# A helical minibinder against an Mrr-like N-terminal domain

The target is a Bacteroidota protein containing a restriction system Mrr-like N-terminal domain, and the starting design is an 89-residue minibinder with four helices.

Target sequence: MPEKAPAVIKGGFRKRSLPMSVDYRPMYKIGLVTLILDMVSSGGKSSLNKLHFFVWSLKSAKNREYIKQIIDSNRTEDIVSWGVEPALNKALLLGVAEGLFQLQNGKYALTQRGKQFAGTIQQDKTLFAPEKQFLAAIGKRTVTEKFMSDLTQKISS

Starting design: SDEEDMEELEELFEELEELMEEIEELFKDDGDNKEEREELMKKAVEVRLKIKKKFPEYAHNVATFIFVQSFEFGLSDVFLETLQKANNQ

Predicted starting complex, target first:
């Protein structure tokens, strides 16, 4: 018997080596921030609030669909909130330490090394594939800093 | 069959995890083993290519896993360089 072996079916238990999870790791979030700055940030710059918005959006297909509906409808009253992710702040510190990001006037931006890093990630179609697909569909002009400001003002009213 | 495919995928995941564990052990060892770590990373990229070819729906999970692990072990430049070379073939 293959042991500890998976029982594949009903009423049995199955041990399976599942697709590997990285969503709690700061280094995964470094990749996400790189892509957000590259793909949905005009001039490669983004406020911290916008980074939290997109990182939260990318946590699940459910979150991506929720945000897509809001953007398509331009209806901010349907927004309750988006989460703050403590691991994002750690990832930002590590990304700055790795020379990928720089903080300038309250906004994060890619360094030259960060832009090269983004380019390498974009060359491989499998790296961050569902995340890249979502970000590409949004584009750089949809979720502006003004959009984030308006959205935040409406939630806090 | 679907069962045979899932068993093959699980074996590829196990092979990949063993490779990454071996790289981790070499990284913790203070010896001069950079060439050995790089060779193991190339093998990890090869396992990822097998998964991409036969199980494309899992390819992004694997590539992203290796990417994250390569940061932890100071091999991100090696991973990205190896991946870029493999994509040219």
């Amino acid at each position: 018997m293959p042991e500890k072996a998976p029982a594949v079916i009903k009423g049995g238990f199955r041990k399976r080596s599942l697709p590997m999870s990285v969503d709690y790791r700061p280094m995964y979030k470094i990749g996400l921030v790189t892509l957000i700055l590259d793909m949905v940030s005009s001039g490669g710059k983004s406020s911290l609030n916008k980074l939290h918005f997109f990182v939260w959006s990318l946590k699940s297909a459910k979150n991506r669909e929720y945000i897509k509906q809001i953007i398509d409808s331009n209806r901010t009253e349907d927004i309750v909130s988006w989460g703050v992710e403590p691991a994002l702040n750690k990832a930002l510190l590590l990304g700055v330490a790795e020379g990928l990001f720089q903080l300038q006037n309250g906004k994060y931006a890619l360094t030259q090394r960060g832009k090269q890093f983004a380019g390498t990630i974009q060359q491989d179609k499998t790296l961050f594939a569902p995340e890249k697909q979502f970000l590409a569909a949004i584009g750089k002009r949809t979720v502006t800093e003004k959009f984030m400001s308006d959205l935040t003002q409406k939630i806090s009213s | 069959s679907d069962e045979e495919d899932m068993e093959e995928l699980e074996e590829l995941f196990e092979e990949l995890e063993e490779l990454m564990e071996e790289i981790e052990e070499l990284f913790k060892d203070d010896g001069d083993n950079k060439e050995e770590r790089e060779e193991l990373m190339k093998k990890a990229v090869e396992v990822r290519l097998k998964i991409k070819k036969k199980f494309p729906e899992y390819a992004h999970n694997v590539a992203t896993f290796i990417f994250v692990q390569s940061f932890e072990f100071g091999l991100s430049d090696v991973f990205l360089e190896t991946l870029q070379k493999a994509n040219n073939q």

Binder helix 3 supplies most of the interface. Its H60, A63, T64 and F67 lie along the target's T126–P130 segment, with F67 also reaching F117 and I121. Further binder residues, F65, V68 and F71, cover a largely nonpolar stretch between target M20 and Y28, while Q69 and E72 pair with target R25. Binder helices 2 and 4 meet the target between F117 and L127, and helix 1 touches target R16 and L18.

All structures and effects described here are computed predictions, assessed at the binding interface, and none is measured. Each variant is compared with the parent sequence, the best design up to that point.

## 1. L16V and F67M

With L16V and F67M together, predicted affinity falls. In the parent sequence, binder L16 in helix 1 has no persistent target partner, whereas F67 in helix 3 sits among target F117, I121, L127 and F128. The variant cannot be placed reliably on the target. Flexible methionine may fill that hydrophobic site less well than a flat ring, but the smaller valine could also disturb the binder's fold. Neither edit is kept.

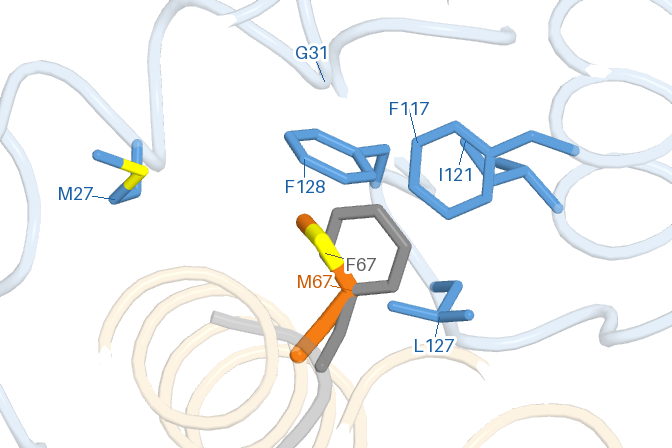
F67M among target F117, I121, L127 and F128, with the old side chain gray, the new one orange and target residues blue. In every panel, a dashed line is a polar contact in that particular model; the discussion ignores those that don't recur across predictions.

## 2. H60F

H60F is predicted to weaken binding. Binder H60 rests against target T126, A129 and P130, and with phenylalanine the docking becomes uncertain. The new ring is larger and cannot form hydrogen bonds, so either size or polarity may matter here. Histidine stays.

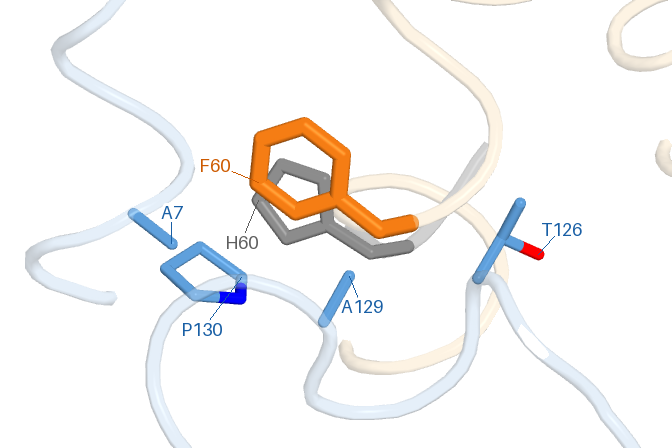
H60F beside target T126, A129 and P130.

## 3. E72Y and Q84K

The pair E72Y and Q84K lowers predicted affinity and is dropped. Binder E72 forms a salt bridge with target R25, and Q84 in helix 4 hydrogen-bonds to target Q123. Tyrosine removes a negative charge, lysine adds a positive one, and no dependable binding mode emerges. Losing the salt bridge is a plausible cause, although this variant cannot separate the edits.

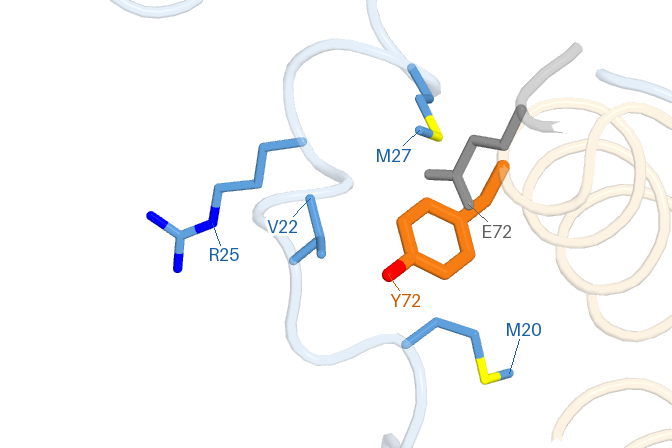
E72Y near target V22, R25 and M27.

## 4. H60T and V68W

Combining H60T with V68W is predicted to weaken binding. Threonine has less reach than binder H60 toward target T126, A129 and P130. Tryptophan brings a bulky double ring to the space that binder V68 occupies between target V22, R25, M27 and Y28. The complex is too uncertain to show whether a gap, crowding or both are responsible, and the parent sequence stands.

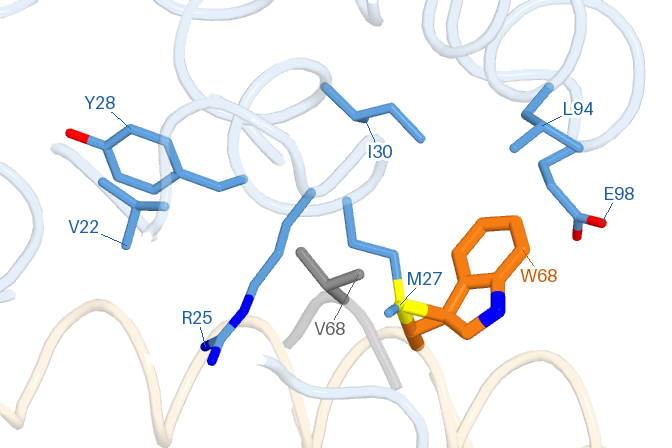
V68W with target V22, R25, M27 and Y28.

## 5. E3Q

E3Q leaves predicted affinity essentially unchanged. Binder position 3, at the start of helix 1, makes no lasting target contact as either glutamate or glutamine. A charge outside the interface appears to matter little here, and the edit is not adopted.

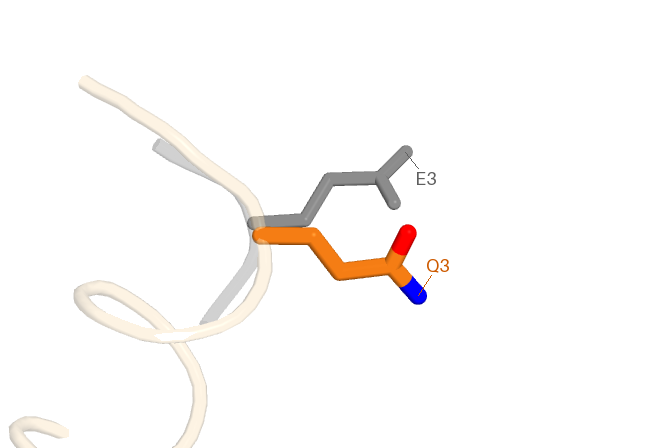
E3Q, with the old binder laid onto the new pose and no target residue near enough to draw.

## 6. T64F and V68A

Predicted affinity drops with T64F and V68A. Binder T64 nestles against target Y28 and F128 and hydrogen-bonds to the F128 backbone, while V68 lies one helical turn away against target V22, R25, M27 and Y28. Phenylalanine adds bulk and removes the hydroxyl, and alanine gives up nonpolar surface. Either could explain why the variant has no well-defined placement. Both edits are discarded.

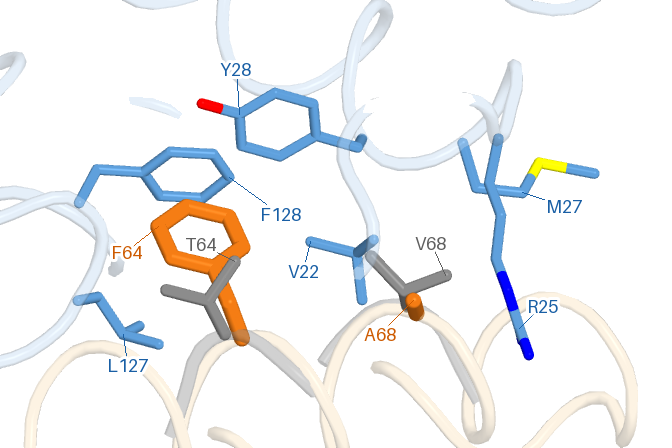
T64F and V68A near target V22, Y28 and F128, with the variant laid onto the earlier design's pose.

## 7. T64L

T64L on its own is predicted to weaken binding, and again the binder's position becomes uncertain. Leucine suits aromatic neighbours such as target Y28 and F128 in general, but it is larger than threonine and its side chain cannot hydrogen-bond to the F128 backbone. The site seems to need more than hydrophobicity, so T64 remains.

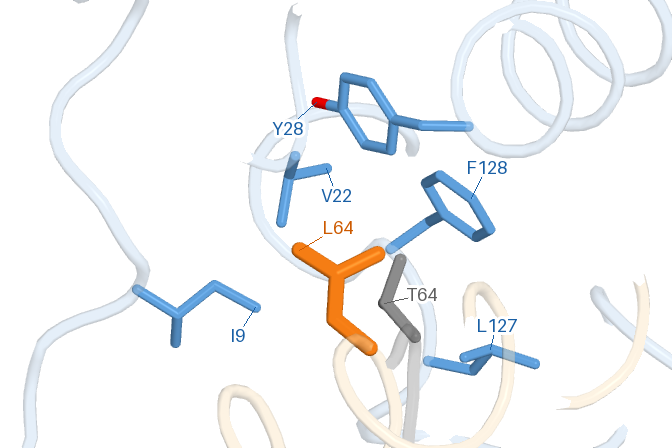
T64L beside target Y28, L127 and F128.

## 8. E10M and F65W

With E10M and F65W together, predicted affinity rises. Binder E10 gives up its salt bridge with target R16, and the methionine finds no regular partner. Binder W65 covers target M20 and V22, as phenylalanine did, and its broader ring may bury more of them, though neither edit can be credited alone.

Elsewhere, binder Q69 now leans against target R25. Binder R48 loses its salt bridge with target D124, and binder K52 and A59 leave target T126, so these contacts appear dispensable. Both edits enter the parent sequence.

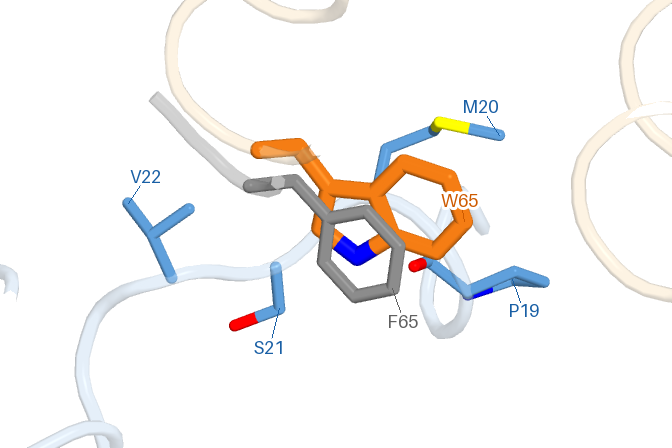
F65W against target M20 and V22.

## 9. L80F

L80F is predicted to strengthen binding. In the parent sequence, L80 in helix 4 touches only target T120, whereas phenylalanine also reaches L127. Binder L83 gains contact with target D124, and binder Q69 loses its hydrogen bond to target R25. The larger ring probably extends the hydrophobic cluster around target L127 enough to offset that loss. F80 is carried forward.

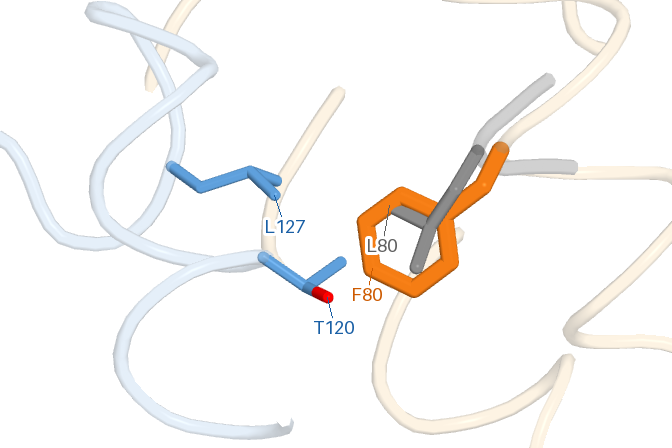
L80F next to target T120 and L127.

## 10. E72Q

E72Q causes a large fall in predicted affinity. Glutamine has nearly the shape of binder E72 but lacks the charge for its salt bridge with target R25, and the complex can no longer be modelled with confidence. So conservative a change points to the charge itself. Glutamate is retained.

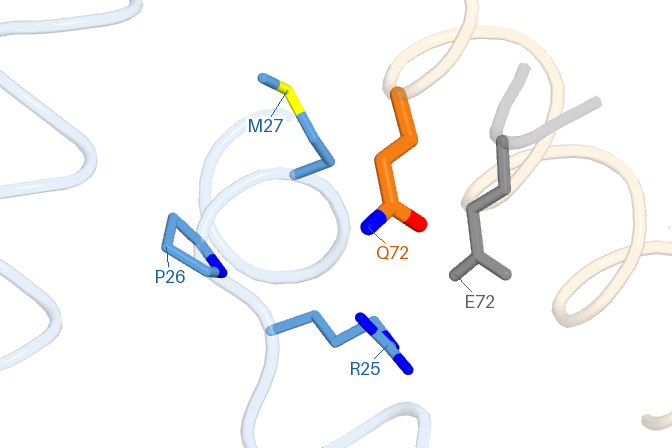
E72Q near target R25, P26 and M27.

## 11. E72N

E72N is also predicted to weaken binding greatly. Asparagine is neutral and shorter than glutamate, so it offers target R25 no counter-charge and has less reach. The docking is again unresolved, consistent with a need for the salt bridge, and the edit is rejected.

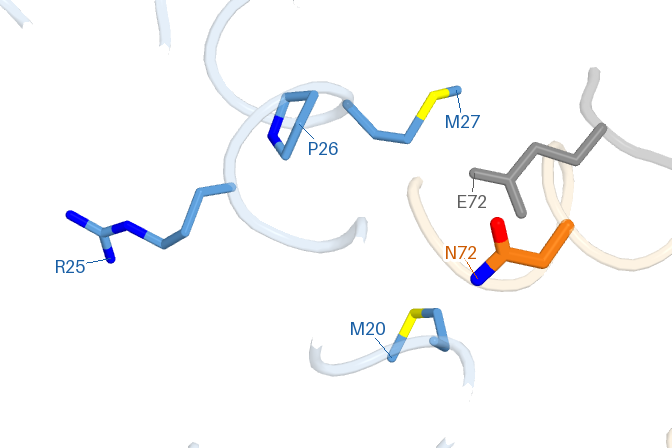
E72N with target M20, R25, P26 and M27.

## 12. F67M and L83F

Predicted affinity falls sharply with F67M and L83F. Binder M67 keeps target F117 and F128 but loses I121 and L127, while binder F83 holds the contact with target D124 and adds L127. The binder shifts, bringing its A59, A63 and V68 against target T126, L127 and V22, respectively.

In the shifted complex, binder T64 no longer hydrogen-bonds to the target F128 backbone, and binder Q69 stops resting on target R25. The new contacts apparently cannot replace the central ones. Both variants containing F67M fare worse, which suggests the ring matters, but neither isolates it. The parent sequence is unchanged.

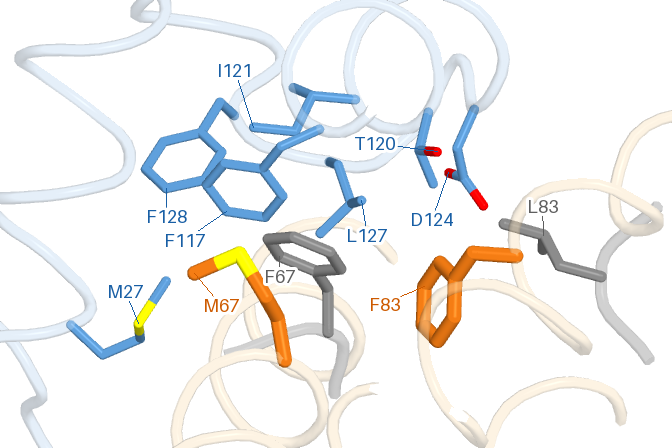
F67M and L83F among target F117, I121, D124, L127 and F128.

## 13. N61D

N61D is predicted to weaken binding severely. Binder N61 in helix 3 has no consistent target contact, yet the similarly shaped aspartate leaves the binder without a reliable placement. Lost contacts therefore do not explain the result. One possibility is that a charge is costly to accommodate near nonpolar target residues such as P19 and M20. The edit is set aside.

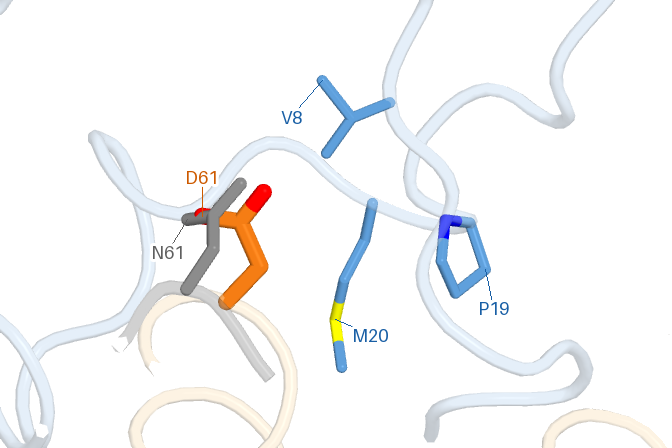
N61D near target V8, P19 and M20.

## 14. F71Y

With F71Y, predicted affinity stays about level. Tyrosine preserves the contacts of binder F71 with target M27 and F117 and adds a hydrogen bond to target R113. Binder Q69 also regains its hydrogen bond to target R25. Such bonds may do little more than replace bonds to water, and phenylalanine stays in the parent sequence.

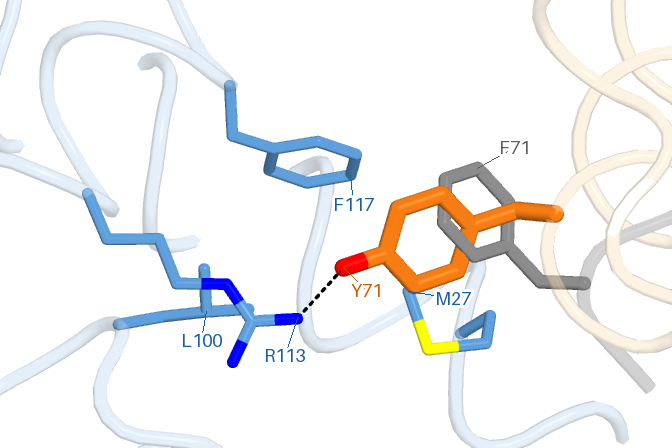
F71Y with target M27, R113 and F117.

## 15. T64I

T64I brings a steep drop in predicted affinity, with no trustworthy binding geometry. Isoleucine is β-branched like binder T64, but is larger and lacks the hydroxyl. Branching is thus not enough beside target Y28 and F128. The backbone hydrogen bond, a tight space or both probably favor threonine, which is kept.

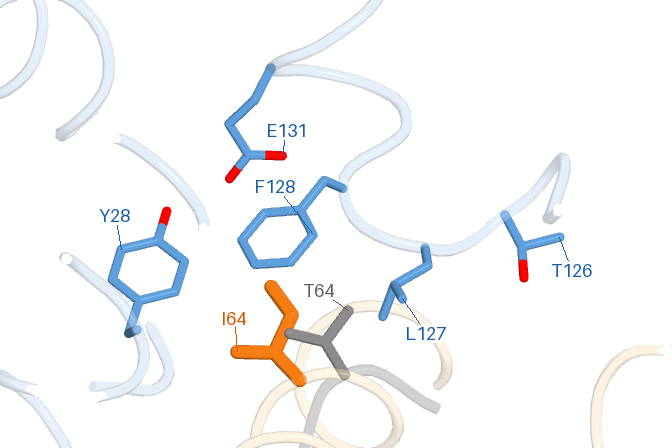
T64I beside target Y28, L127 and F128.

## 16. E72R

E72R is predicted to weaken binding by a wide margin. It replaces the binder's salt bridge to target R25 with a like charge, and the complex becomes ill-defined. Repulsion may contribute, but the neutral amides also cause large losses, so the missing negative charge is the simplest shared explanation. E72 remains.

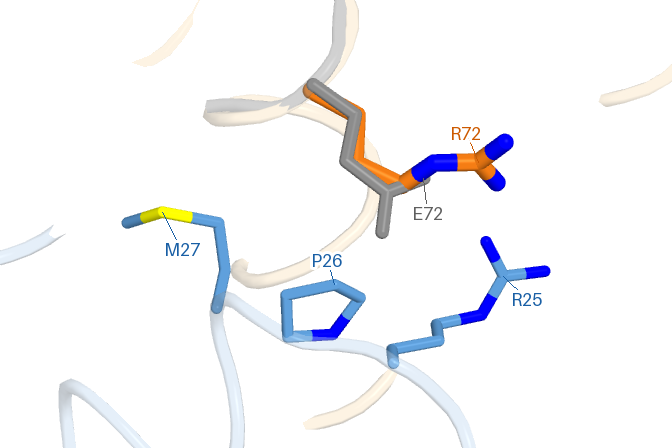
E72R near target R25, P26 and M27, with the variant laid onto the earlier design's pose.

## 17. Q69Y

Q69Y lowers predicted affinity. Binder Q69 lies against target R25, and tyrosine keeps that contact while adding a hydrogen bond to it. Binder V68 also gains target V22. These gains do not account for the outcome, a reminder that more contacts need not mean a better fit. The edit is not taken up.

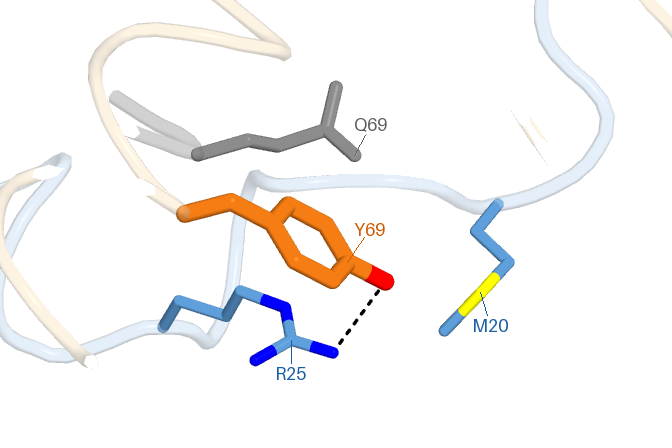
Q69Y next to target M20 and R25.

## 18. N61I

N61I raises predicted affinity greatly. Where asparagine has no stable partner, binder I61 contacts target P2, K4 and M20. In helix 1, binder M6 gains target P6, and binder F13 gains target A5 and P6. Isoleucine seems to provide a nonpolar surface on which the target's N-terminal segment can settle beside M20, a reading that also fits the poor result with aspartate. The edit is kept.

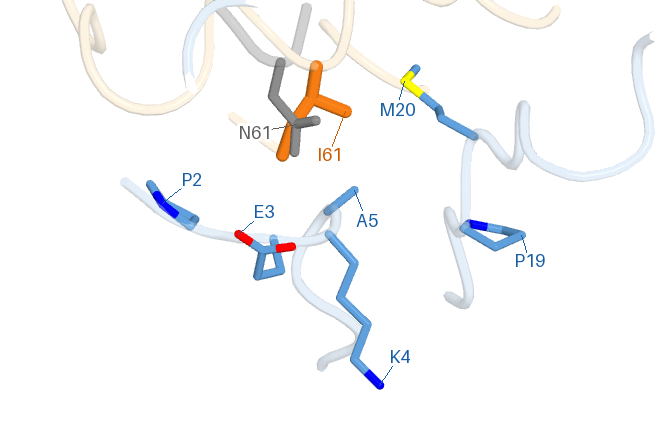
N61I among target P2, K4 and M20.

## The resulting design

The best design overall carries E10M, N61I, F65W and L80F. Its interface is modelled with confidence, and its predicted affinity is far above that of the start.

Final design: SDEEDMEELMELFEELEELMEEIEELFKDDGDNKEEREELMKKAVEVRLKIKKKFPEYAHIVATWIFVQSFEFGLSDVFFETLQKANNQ

Some peripheral contacts vary between models. In this complex, binder M10 touches target V8 and L18, binder R48 again pairs with target D124, and binder F80 contacts only target T120.

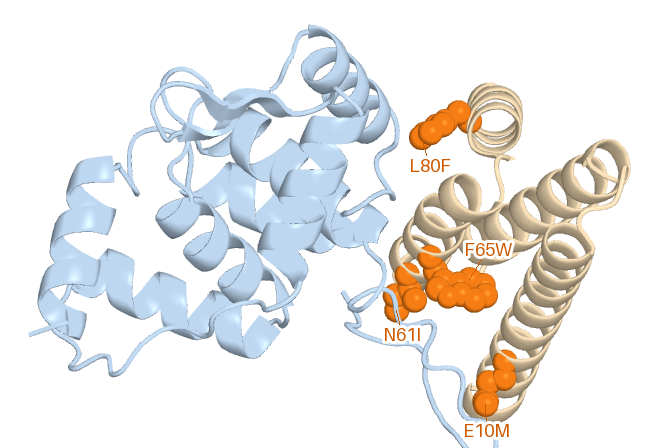
The whole final complex, with the target pale blue, the binder pale orange and side chains that differ from the start as orange spheres.

## What this target wants from a binder

The predictions favor an interface built on binder helix 3. Position 72 calls for a negative charge opposite target R25, and position 64 for a small hydroxyl-bearing side chain that can reach the target F128 backbone. Histidine is preferred at position 60, beside target T126, A129 and P130. Phenylalanine at 67 and valine at 68 appear to suit their hydrophobic sites, although they are only changed in paired edits. Position 71 accepts phenylalanine or tyrosine.

Around this core, the predictions favor added nonpolar surface: isoleucine at binder position 61 against target P2, K4 and M20, and phenylalanine at 80 near target T120. Tryptophan at 65, over target M20 and V22, is favored in combination with methionine at 10.

The changes to avoid, by prediction, are neutralizing or reversing the charge at 72, placing larger hydrophobic residues at 64, and introducing phenylalanine at 60 or aspartate at 61. Extra hydrogen bonds from tyrosine are a poor guide here, bringing no predicted benefit at 71 and accompanying weaker predicted binding at 69.